Design review of a nanobody against a 4'-phosphopantetheinyl transferase domain-containing protein

The starting design is a nanobody (VHH) of 121 residues that sits on the target mainly through its CDR2 and CDR3 loops. All structures here are computed, and each effect comes from comparing predicted interfaces, with nothing measured.

Target sequence: MPLVRDEFIKPDVRLAVWRLTEAVEDFVVPRQLDLSMMRSDSRKCEVLAIYALLAHMTGRDGLLIDHDETGRPSVPGWKLGISHTKGWAALIMSKMRTVAIDIEYQSERVARVSDRFLRPDEKRGTVSCQLISWSAKETVYKLLSEENLQFSEMRLKTFEESDQGVVEVEDLKKPKSVMVNFELNKDYVLTYAVE

Starting nanobody: QVQLVESGGGLVQAGGSLRLSCAASGFTGTIEVMAWYRQAPGKEREWVAAIFLELGTIRYADSVKGRFTISRDNAKNTVYLQMNSLKPEDTAVYYCNVKAREKFDPKESYWGQGTQVTVSA

Predicted complex (target, then binder):
């Protein structure tokens, strides 16, 4: 079953996750969508899974996703956040709330480079916490895309490693806090935020 | 070492066409955005067109929509700007901008040196 999550995390916010198992030919391709810029079938499938999620969540087949100059995705009548990684695509949508989402497949690669995105005062000793930390900073970056935040401008508060939880991320550029929800399982880390 | 090399600028009469190229090399990570900006004398640098590689979305500034076309050669990491129906108001230095990063690295924004486009009346 490609649709592995579909839930309202708030009455006006819906989140869904798609497991990528298809070939390009298995998708219904929106007529106006041009995939020629994607270098691989794997990347085409990631894009097509996002459009399948969009059609599922809106009940409409003809929507095309646009991006503003900061890279924030949109469709008419909806605020949305998108993320895709090896094997997974995720979409979060709301009519009124700003939303962002990030999904990261499980990999030990993050441990070799965690000091590139963690501040000196952000100690993380496990791969899982490092991946959650990365994903949380990505989610805040996307949530506050007009600020163009750097990693050093986002400060993670302490959190406990668990299958789910919340991490507070401070925006040091325009002082405020963002509460980022995280989920961890054997396949991926998922983070999301709502404003 | 990351390098962006722009070419294709020059002098052209109003109504004419030019094609700008930006050859990107030295990237070890994923290119996320390829864009063109321009700066006219005495004005601030303004965005012209971009490709957002997350979904392959293309966006244009209103002032160039319908006249300019951005495109990419995936094999060469080269981005193009085909400029048709040029107007004197399009006179500017045109800059290539690429945003890229290796996963888990800081994002980096890279700029070319610029290429002059002059459109005579």
């Amino acid at each position: 079953m490609p649709l592995v999550r579909d839930e309202f995390i708030k009455p006006d916010v819906r989140l869904a996750v798609w497991r990528l198992t298809e070939a390009v030919e298995d998708f219904v391709v929106p007529r106006q969508l041009d995939l020629s810029m994607m270098r691989s079938d794997s990347r085409k499938c990631e894009v097509l899974a996002i459009y399948a999620l969009l059609a599922h969540m809106t009940g409409r087949d003809g929507l095309l996703i646009d991006h503003d100059e900061t890279g924030r995705p949109s469709v008419p009548g909806w605020k949305l956040g998108i993320s895709h990684t090896k094997g997974w695509a995720a979409l979060i949508m709301s009519k009124m709330r700003t939303v962002a989402i990030d999904i990261e497949y499980q990999s030990e690669r993050v441990a070799r480079v965690s000091d590139r995105f963690l501040r000196p005062d952000e100690k993380r000793g496990t791969v899982s916490c490092q991946l959650i930390s990365w994903s949380a900073k990505e989610t805040v970056y996307k949530l506050l895309s007009e600020e163009n935040l750097q990693f050093s401008e986002m400060r993670l508060k302490t959190f406990e490693e668990s299958d789910q939880g919340v991490v507070e991320v401070e925006d040091l550029k325009k002082p405020k806090s963002v509460m980022v929800n995280f989920e961890l399982n054997k396949d991926y880390v998922l983070t999301y935020a709502v404003e | 070492q990351v390098q962006l090399v722009e070419s294709g600028g020059g002098l052209v009469q109003a109504g004419g066409s030019l094609r700008l190229s930006c050859a990107a090399s030295g990237f070890t990570g994923t290119i996320e955005v390829m864009a063109w900006y321009r700066q006219a004398p005495g004005k601030e640098r303004e965005w012209v067109a971009a490709i957002f590689l997350e979904l392959g979305t293309i966006r244009y500034a209103d002032s160039v929509k319908g006249r300019f076309t951005i495109s990419r050669d995936n094999a060469k990491n080269t981005v193009y700007l085909q400029m048709n129906s040029l107007k004197p108001e399009d006179t500017a230095v045109y800059y290539c901008n690429v945003k890229a990063r290796e996963k888990f690295d800081p994002k980096e924004s890279y700029w070319g040196q610029g290429t002059q486009v002059t459109v005579s009346a």

Residues are numbered sequentially along each chain, without an antibody numbering scheme. CDR2 gathers around target H67, which binder F52, E54, L55, T57 and R59 all touch. In CDR3, F104 lies in a largely hydrophobic pocket, while R101, K103 and D105 form salt bridges with target E138, E104 and R116, respectively. Framework N74 hydrogen-bonds to the target loop around M37. Each mutant is made from and compared with the reference, the best design up to that point.

Mutant 1. L55P with I58E, both in CDR2, is predicted to be strongly deleterious. In the reference, L55 packs against target V47, I65, H67 and I82, and I58 rests on target M37. The mutant cannot be placed on the target with confidence. Proline constrains the backbone and glutamate brings charge to a nonpolar contact, so either could be responsible. Neither is kept.

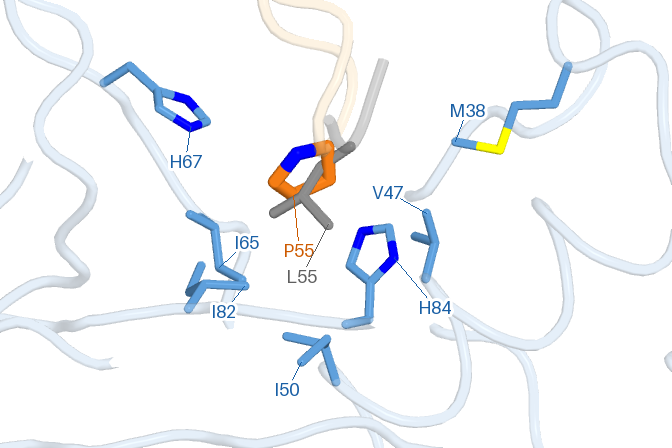
L55P beside target V47, I65, H67 and I82, with the old side chain in gray, the new one in orange and target residues in blue. Only one of the repeated predictions is pictured each time, with dashes for its possible hydrogen bonds; the text follows the consensus of the predictions, so the two can differ.

Mutant 2. T57K in CDR2 is predicted to be very harmful. The threonine lies against target D66 and H67 and hydrogen-bonds to H67, whereas the lysine mutant has no reliable binding mode. The site probably needs a compact hydrogen-bonding side chain, even with an aspartate nearby to attract a positive charge. T57 stays.

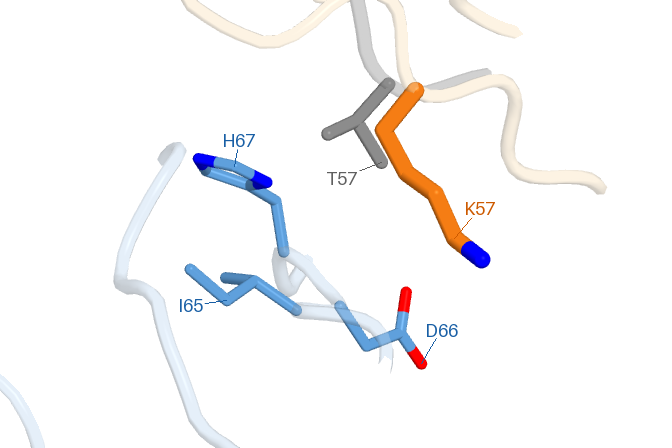
T57K with target I65, D66 and H67.

Mutant 3. The CDR3 mutation F104L is predicted to be deleterious. Phenylalanine touches target R109, V110, V113, F117, L131 and W134, and leucine reaches only V113 and W134. Framework N77 gains a hydrogen bond to target R39, but binder E54 and N74 lose some packing. Leucine seems too small to fill the pocket, and the reference is unchanged.

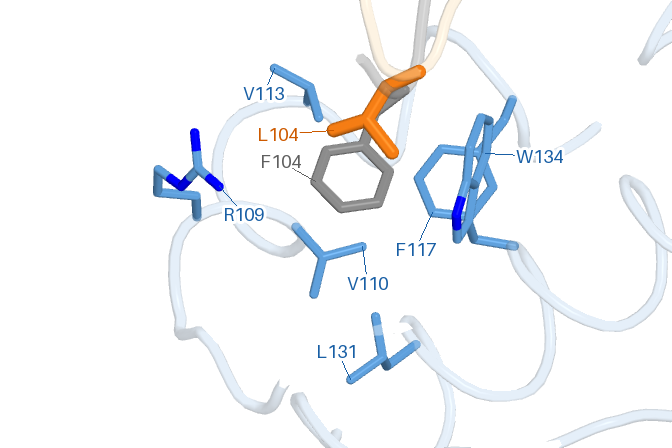
F104L among target R109, V110, V113, F117, L131 and W134.

Mutant 4. D105E, also in CDR3, is predicted to be beneficial. Both acids form a salt bridge with target R116. The longer glutamate packs against target V113 instead of R116, while binder F104 loses touch with target F117. This small exchange of contacts does not clearly explain the gain. The mutant becomes the reference.

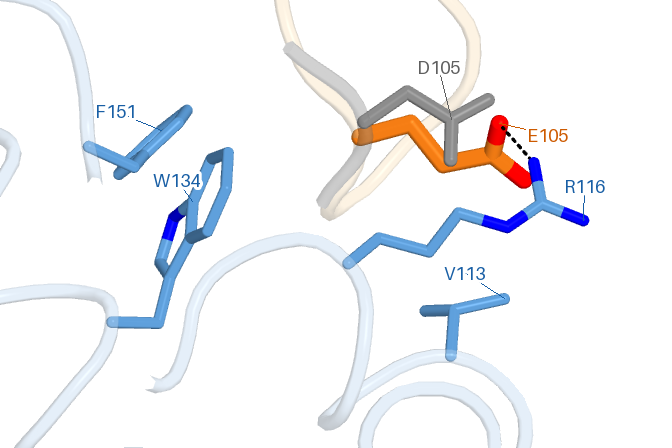
D105E near target V113 and R116.

Mutant 5. K107R in CDR3 is predicted to be helpful. The lysine only grazes target Y141 in the current reference. Arginine packs against that ring and forms a salt bridge with target E138, and binder F104 regains its contact with target F117. The flat, charged guanidinium group plausibly suits a site with an aromatic ring beside an acid. R107 is carried forward.

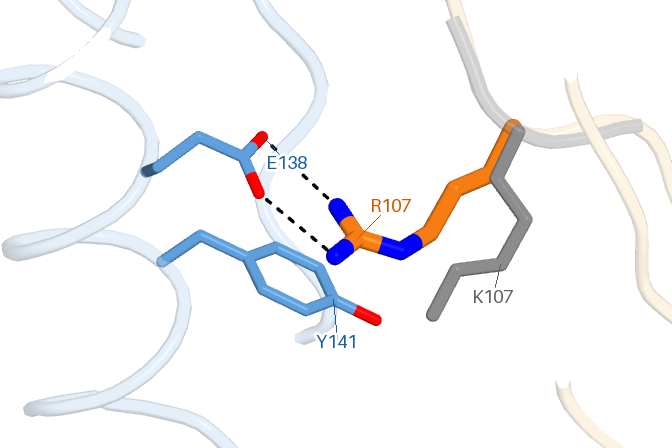
K107R with target E138 and Y141.

Mutant 6. F104Y is predicted to be neutral. Tyrosine touches the same pocket residues as phenylalanine, and its hydroxyl adds no evident interaction. The ring appears to do the work, and the reference keeps F104.

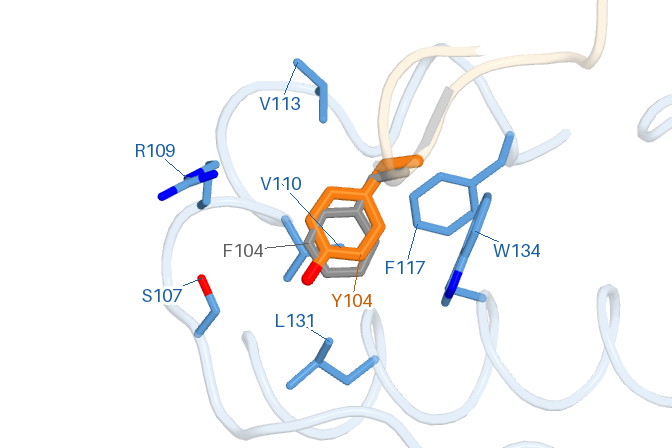
F104Y surrounded by target R109, V110, V113, F117, L131 and W134.

Mutant 7. Combining R59N in CDR2 with F104Y is predicted to be beneficial. In the reference, R59 lies against target D68 and forms a salt bridge with target E69. Asparagine gives these up for a hydrogen bond to the backbone of target H67, and framework W47 now packs against E69. The pocket contacts at position 104 are unchanged. Since F104Y alone was neutral, the gain probably comes from R59N or from the pairing, perhaps because a shorter side chain lets the framework settle closer. Both mutations enter the reference.

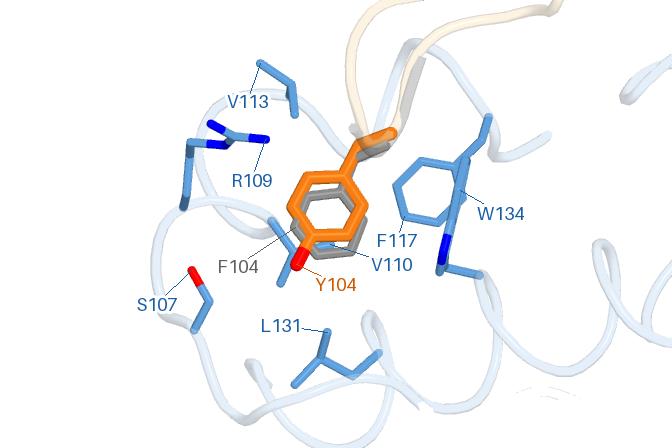
F104Y, one of this mutant's two mutations, with target R109, V110, V113, F117, L131 and W134.

Mutant 8. F52T in CDR2 is predicted to be harmful. The phenylalanine spans target H67, D68, E69 and G71, but threonine touches only H67. Binder E54 also loses a backbone hydrogen bond to target H84, and new contacts from binder T57 and N59 to target D66 do not compensate. A broad ring seems necessary to cover this stretch, so F52 is retained.

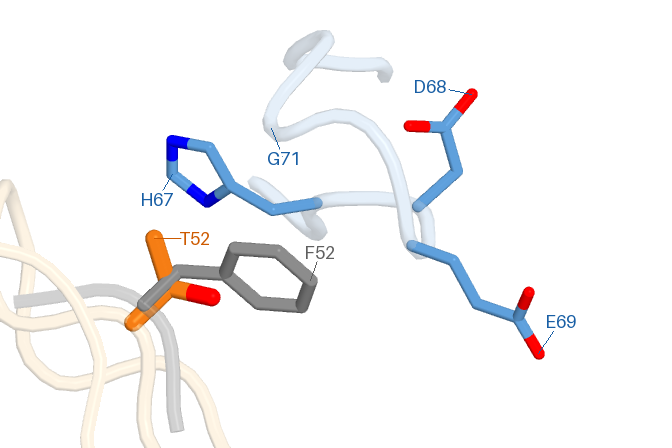
F52T against target H67, D68, E69 and G71.

Mutant 9. E105D, a return to the starting residue, is predicted to be harmless. In this reference the glutamate both packs against target R116 and forms a salt bridge with it, and aspartate keeps just the bridge. The earlier advantage of glutamate thus seems to depend on the surrounding sequence. E105 remains.

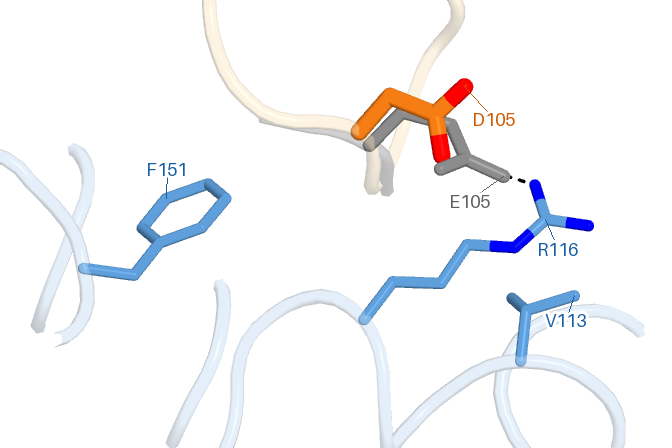
E105D beside target V113, R116 and F151.

Mutant 10. L55F in CDR2 with E102R in CDR3 is predicted to be neutral. Phenylalanine keeps the leucine's contacts and also reaches target I50 and Y51. Neighboring binder E54 shifts away from target H67 and I82 and meets target H84 differently. Position 102 has no stable target contact with either charge. The site around position 55 apparently accepts a larger hydrophobic group, but neither mutation is adopted.

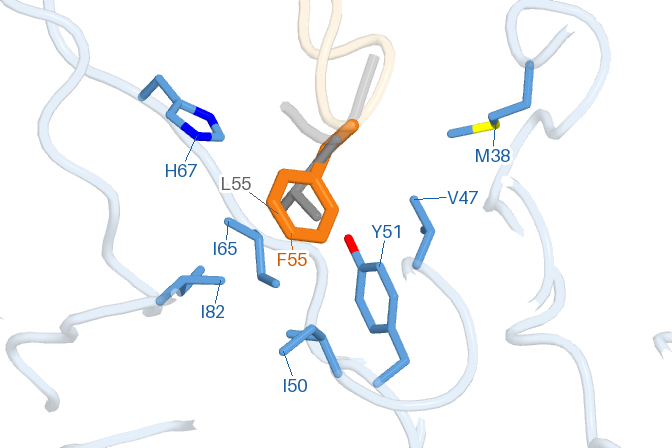
L55F among target V47, I50, Y51, I65, H67 and I82.

Mutant 11. I58F in CDR2 is predicted to be harmless. Either side chain rests on target M37 alone, so the added bulk finds no further surface to cover. The reference keeps I58.

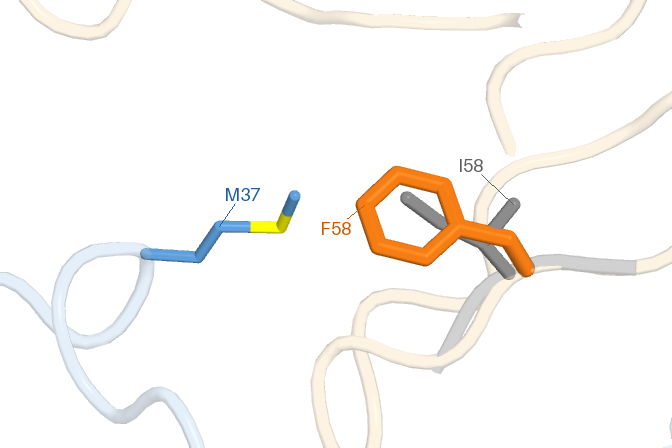
I58F next to target M37.

Mutant 12. E105S is predicted to be neutral. A hydrogen bond from serine to target R116 replaces the glutamate's salt bridge and packing. A polar partner for the arginine seems sufficient here, even without a charge. E105 stays in place.

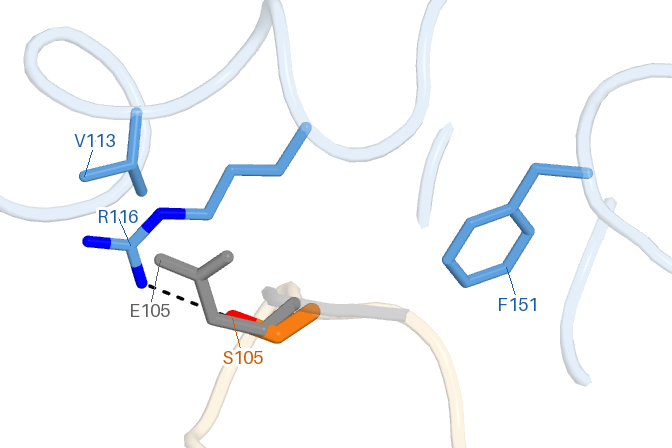
E105S near target V113, R116 and F151.

Mutant 13. Y104W is predicted to be harmless. Tryptophan keeps target R109, V110, L131 and W134 but trades V113 and F117 for target Y105 and S107. Binder K103 and P106 gain packing against target Y105 and R116, respectively. The larger ring seems to sit differently for an even exchange, and Y104 is retained.

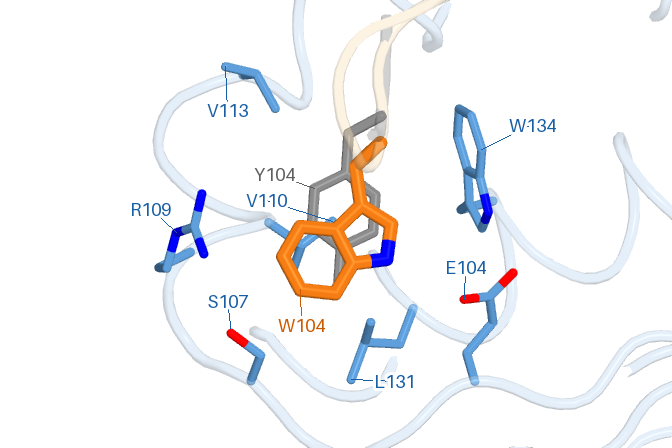
Y104W with target S107, R109, V110, V113, L131 and W134.

Mutant 14. L55E is predicted to be strongly deleterious. Glutamate still touches target I65, H67 and I82 and adds hydrogen bonds to H67 and, through backbone, to target Y51, but it loses target V47. Binder E54 and T57 gain polar contacts, including a salt bridge from E54 to target R43, while binder W47 and F52 lose packing around target E69. The likely cost is burying a charge among nonpolar side chains, which the extra polar contacts do not repay. L55 stays.

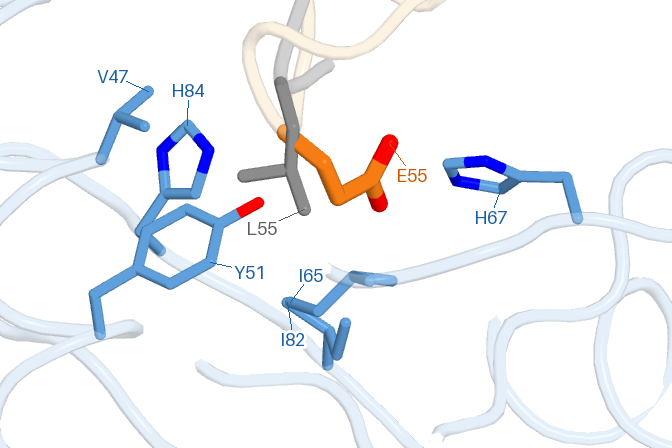
L55E among target V47, Y51, I65, H67 and I82.

Mutant 15. N59S is predicted to be neutral. Serine preserves the hydrogen bond to the backbone of target H67 and adds one to target D66. Binder T57 gains packing against D66, while binder E54 loses it against target I82. Either short polar residue appears to serve, and the reference keeps N59.

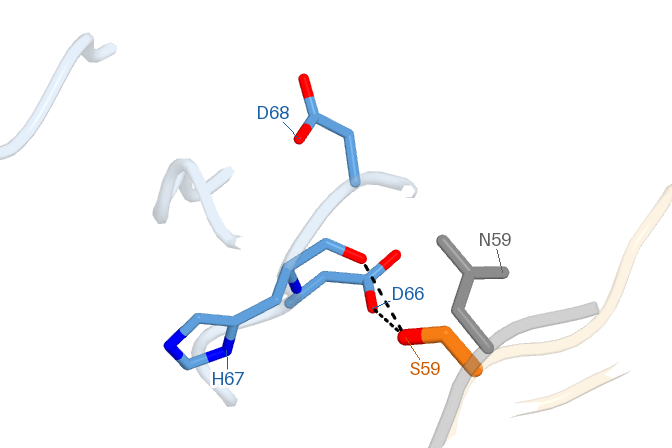
N59S beside target D66, H67 and D68.

Mutant 16. T57I with Y104F is predicted to be very harmful. Isoleucine packs against target D66 and H67 but cannot make the threonine's hydrogen bond to H67. Binder E54 also loses its hydrogen bond to H67 and shifts from target I82 toward H84. Position 104 keeps its pocket contacts, and phenylalanine and tyrosine were equivalent in mutant 6. T57I is therefore the likelier cause, although it is not tested alone. Neither mutation is kept.

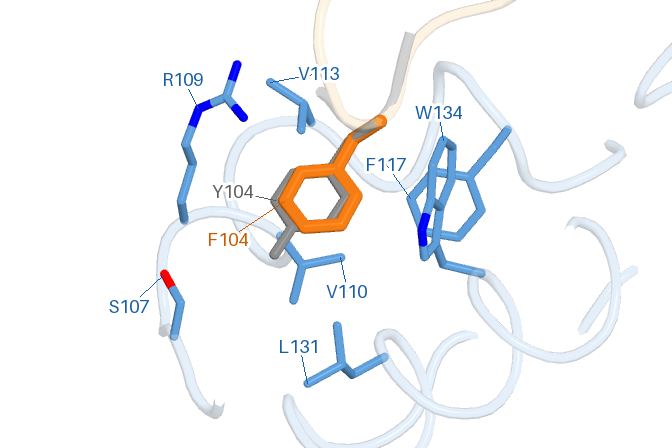
Y104F, one of this mutant's two mutations, with target R109, V110, V113, F117, L131 and W134.

The best design overall is mutant 7, which carries R59N, F104Y, D105E and K107R. It is predicted to be far better than the start, and its interface is modelled with confidence.

Final nanobody: QVQLVESGGGLVQAGGSLRLSCAASGFTGTIEVMAWYRQAPGKEREWVAAIFLELGTINYADSVKGRFTISRDNAKNTVYLQMNSLKPEDTAVYYCNVKAREKYEPRESYWGQGTQVTVSA

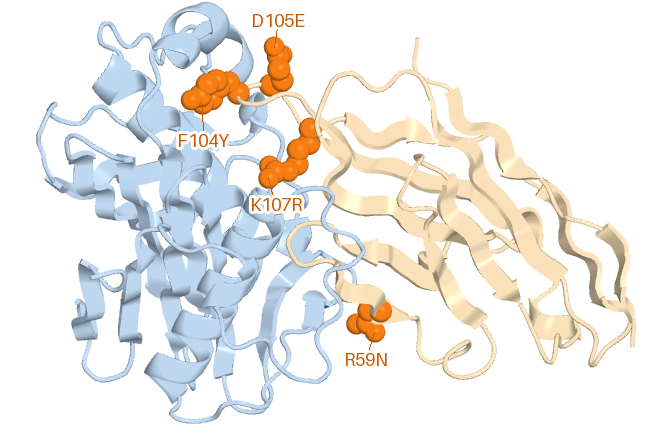
The whole final complex, with the target in pale blue, the binder in pale orange and the side chains that differ from the start as orange spheres.

Around target H67, the predictions favor a closely fitted CDR2. That means a broad ring at binder position 52, a hydrophobic residue at 55 against target V47, I65 and I82, and threonine at 57 to hydrogen-bond to H67. At 59 they lean toward a short polar residue that reaches the H67 backbone.

In CDR3 they favor an aromatic residue at binder position 104, where phenylalanine, tyrosine and tryptophan all suit the pocket by target V110, L131 and W134. Arginine is preferred at 107, facing target E138 and Y141. Position 105 accepts glutamate, aspartate or serine opposite target R116.

The predictions argue against smaller side chains at binder positions 52 and 104, a buried acid at 55, and lysine or probably isoleucine at 57. The combination of proline at 55 and glutamate at 58 is also best avoided.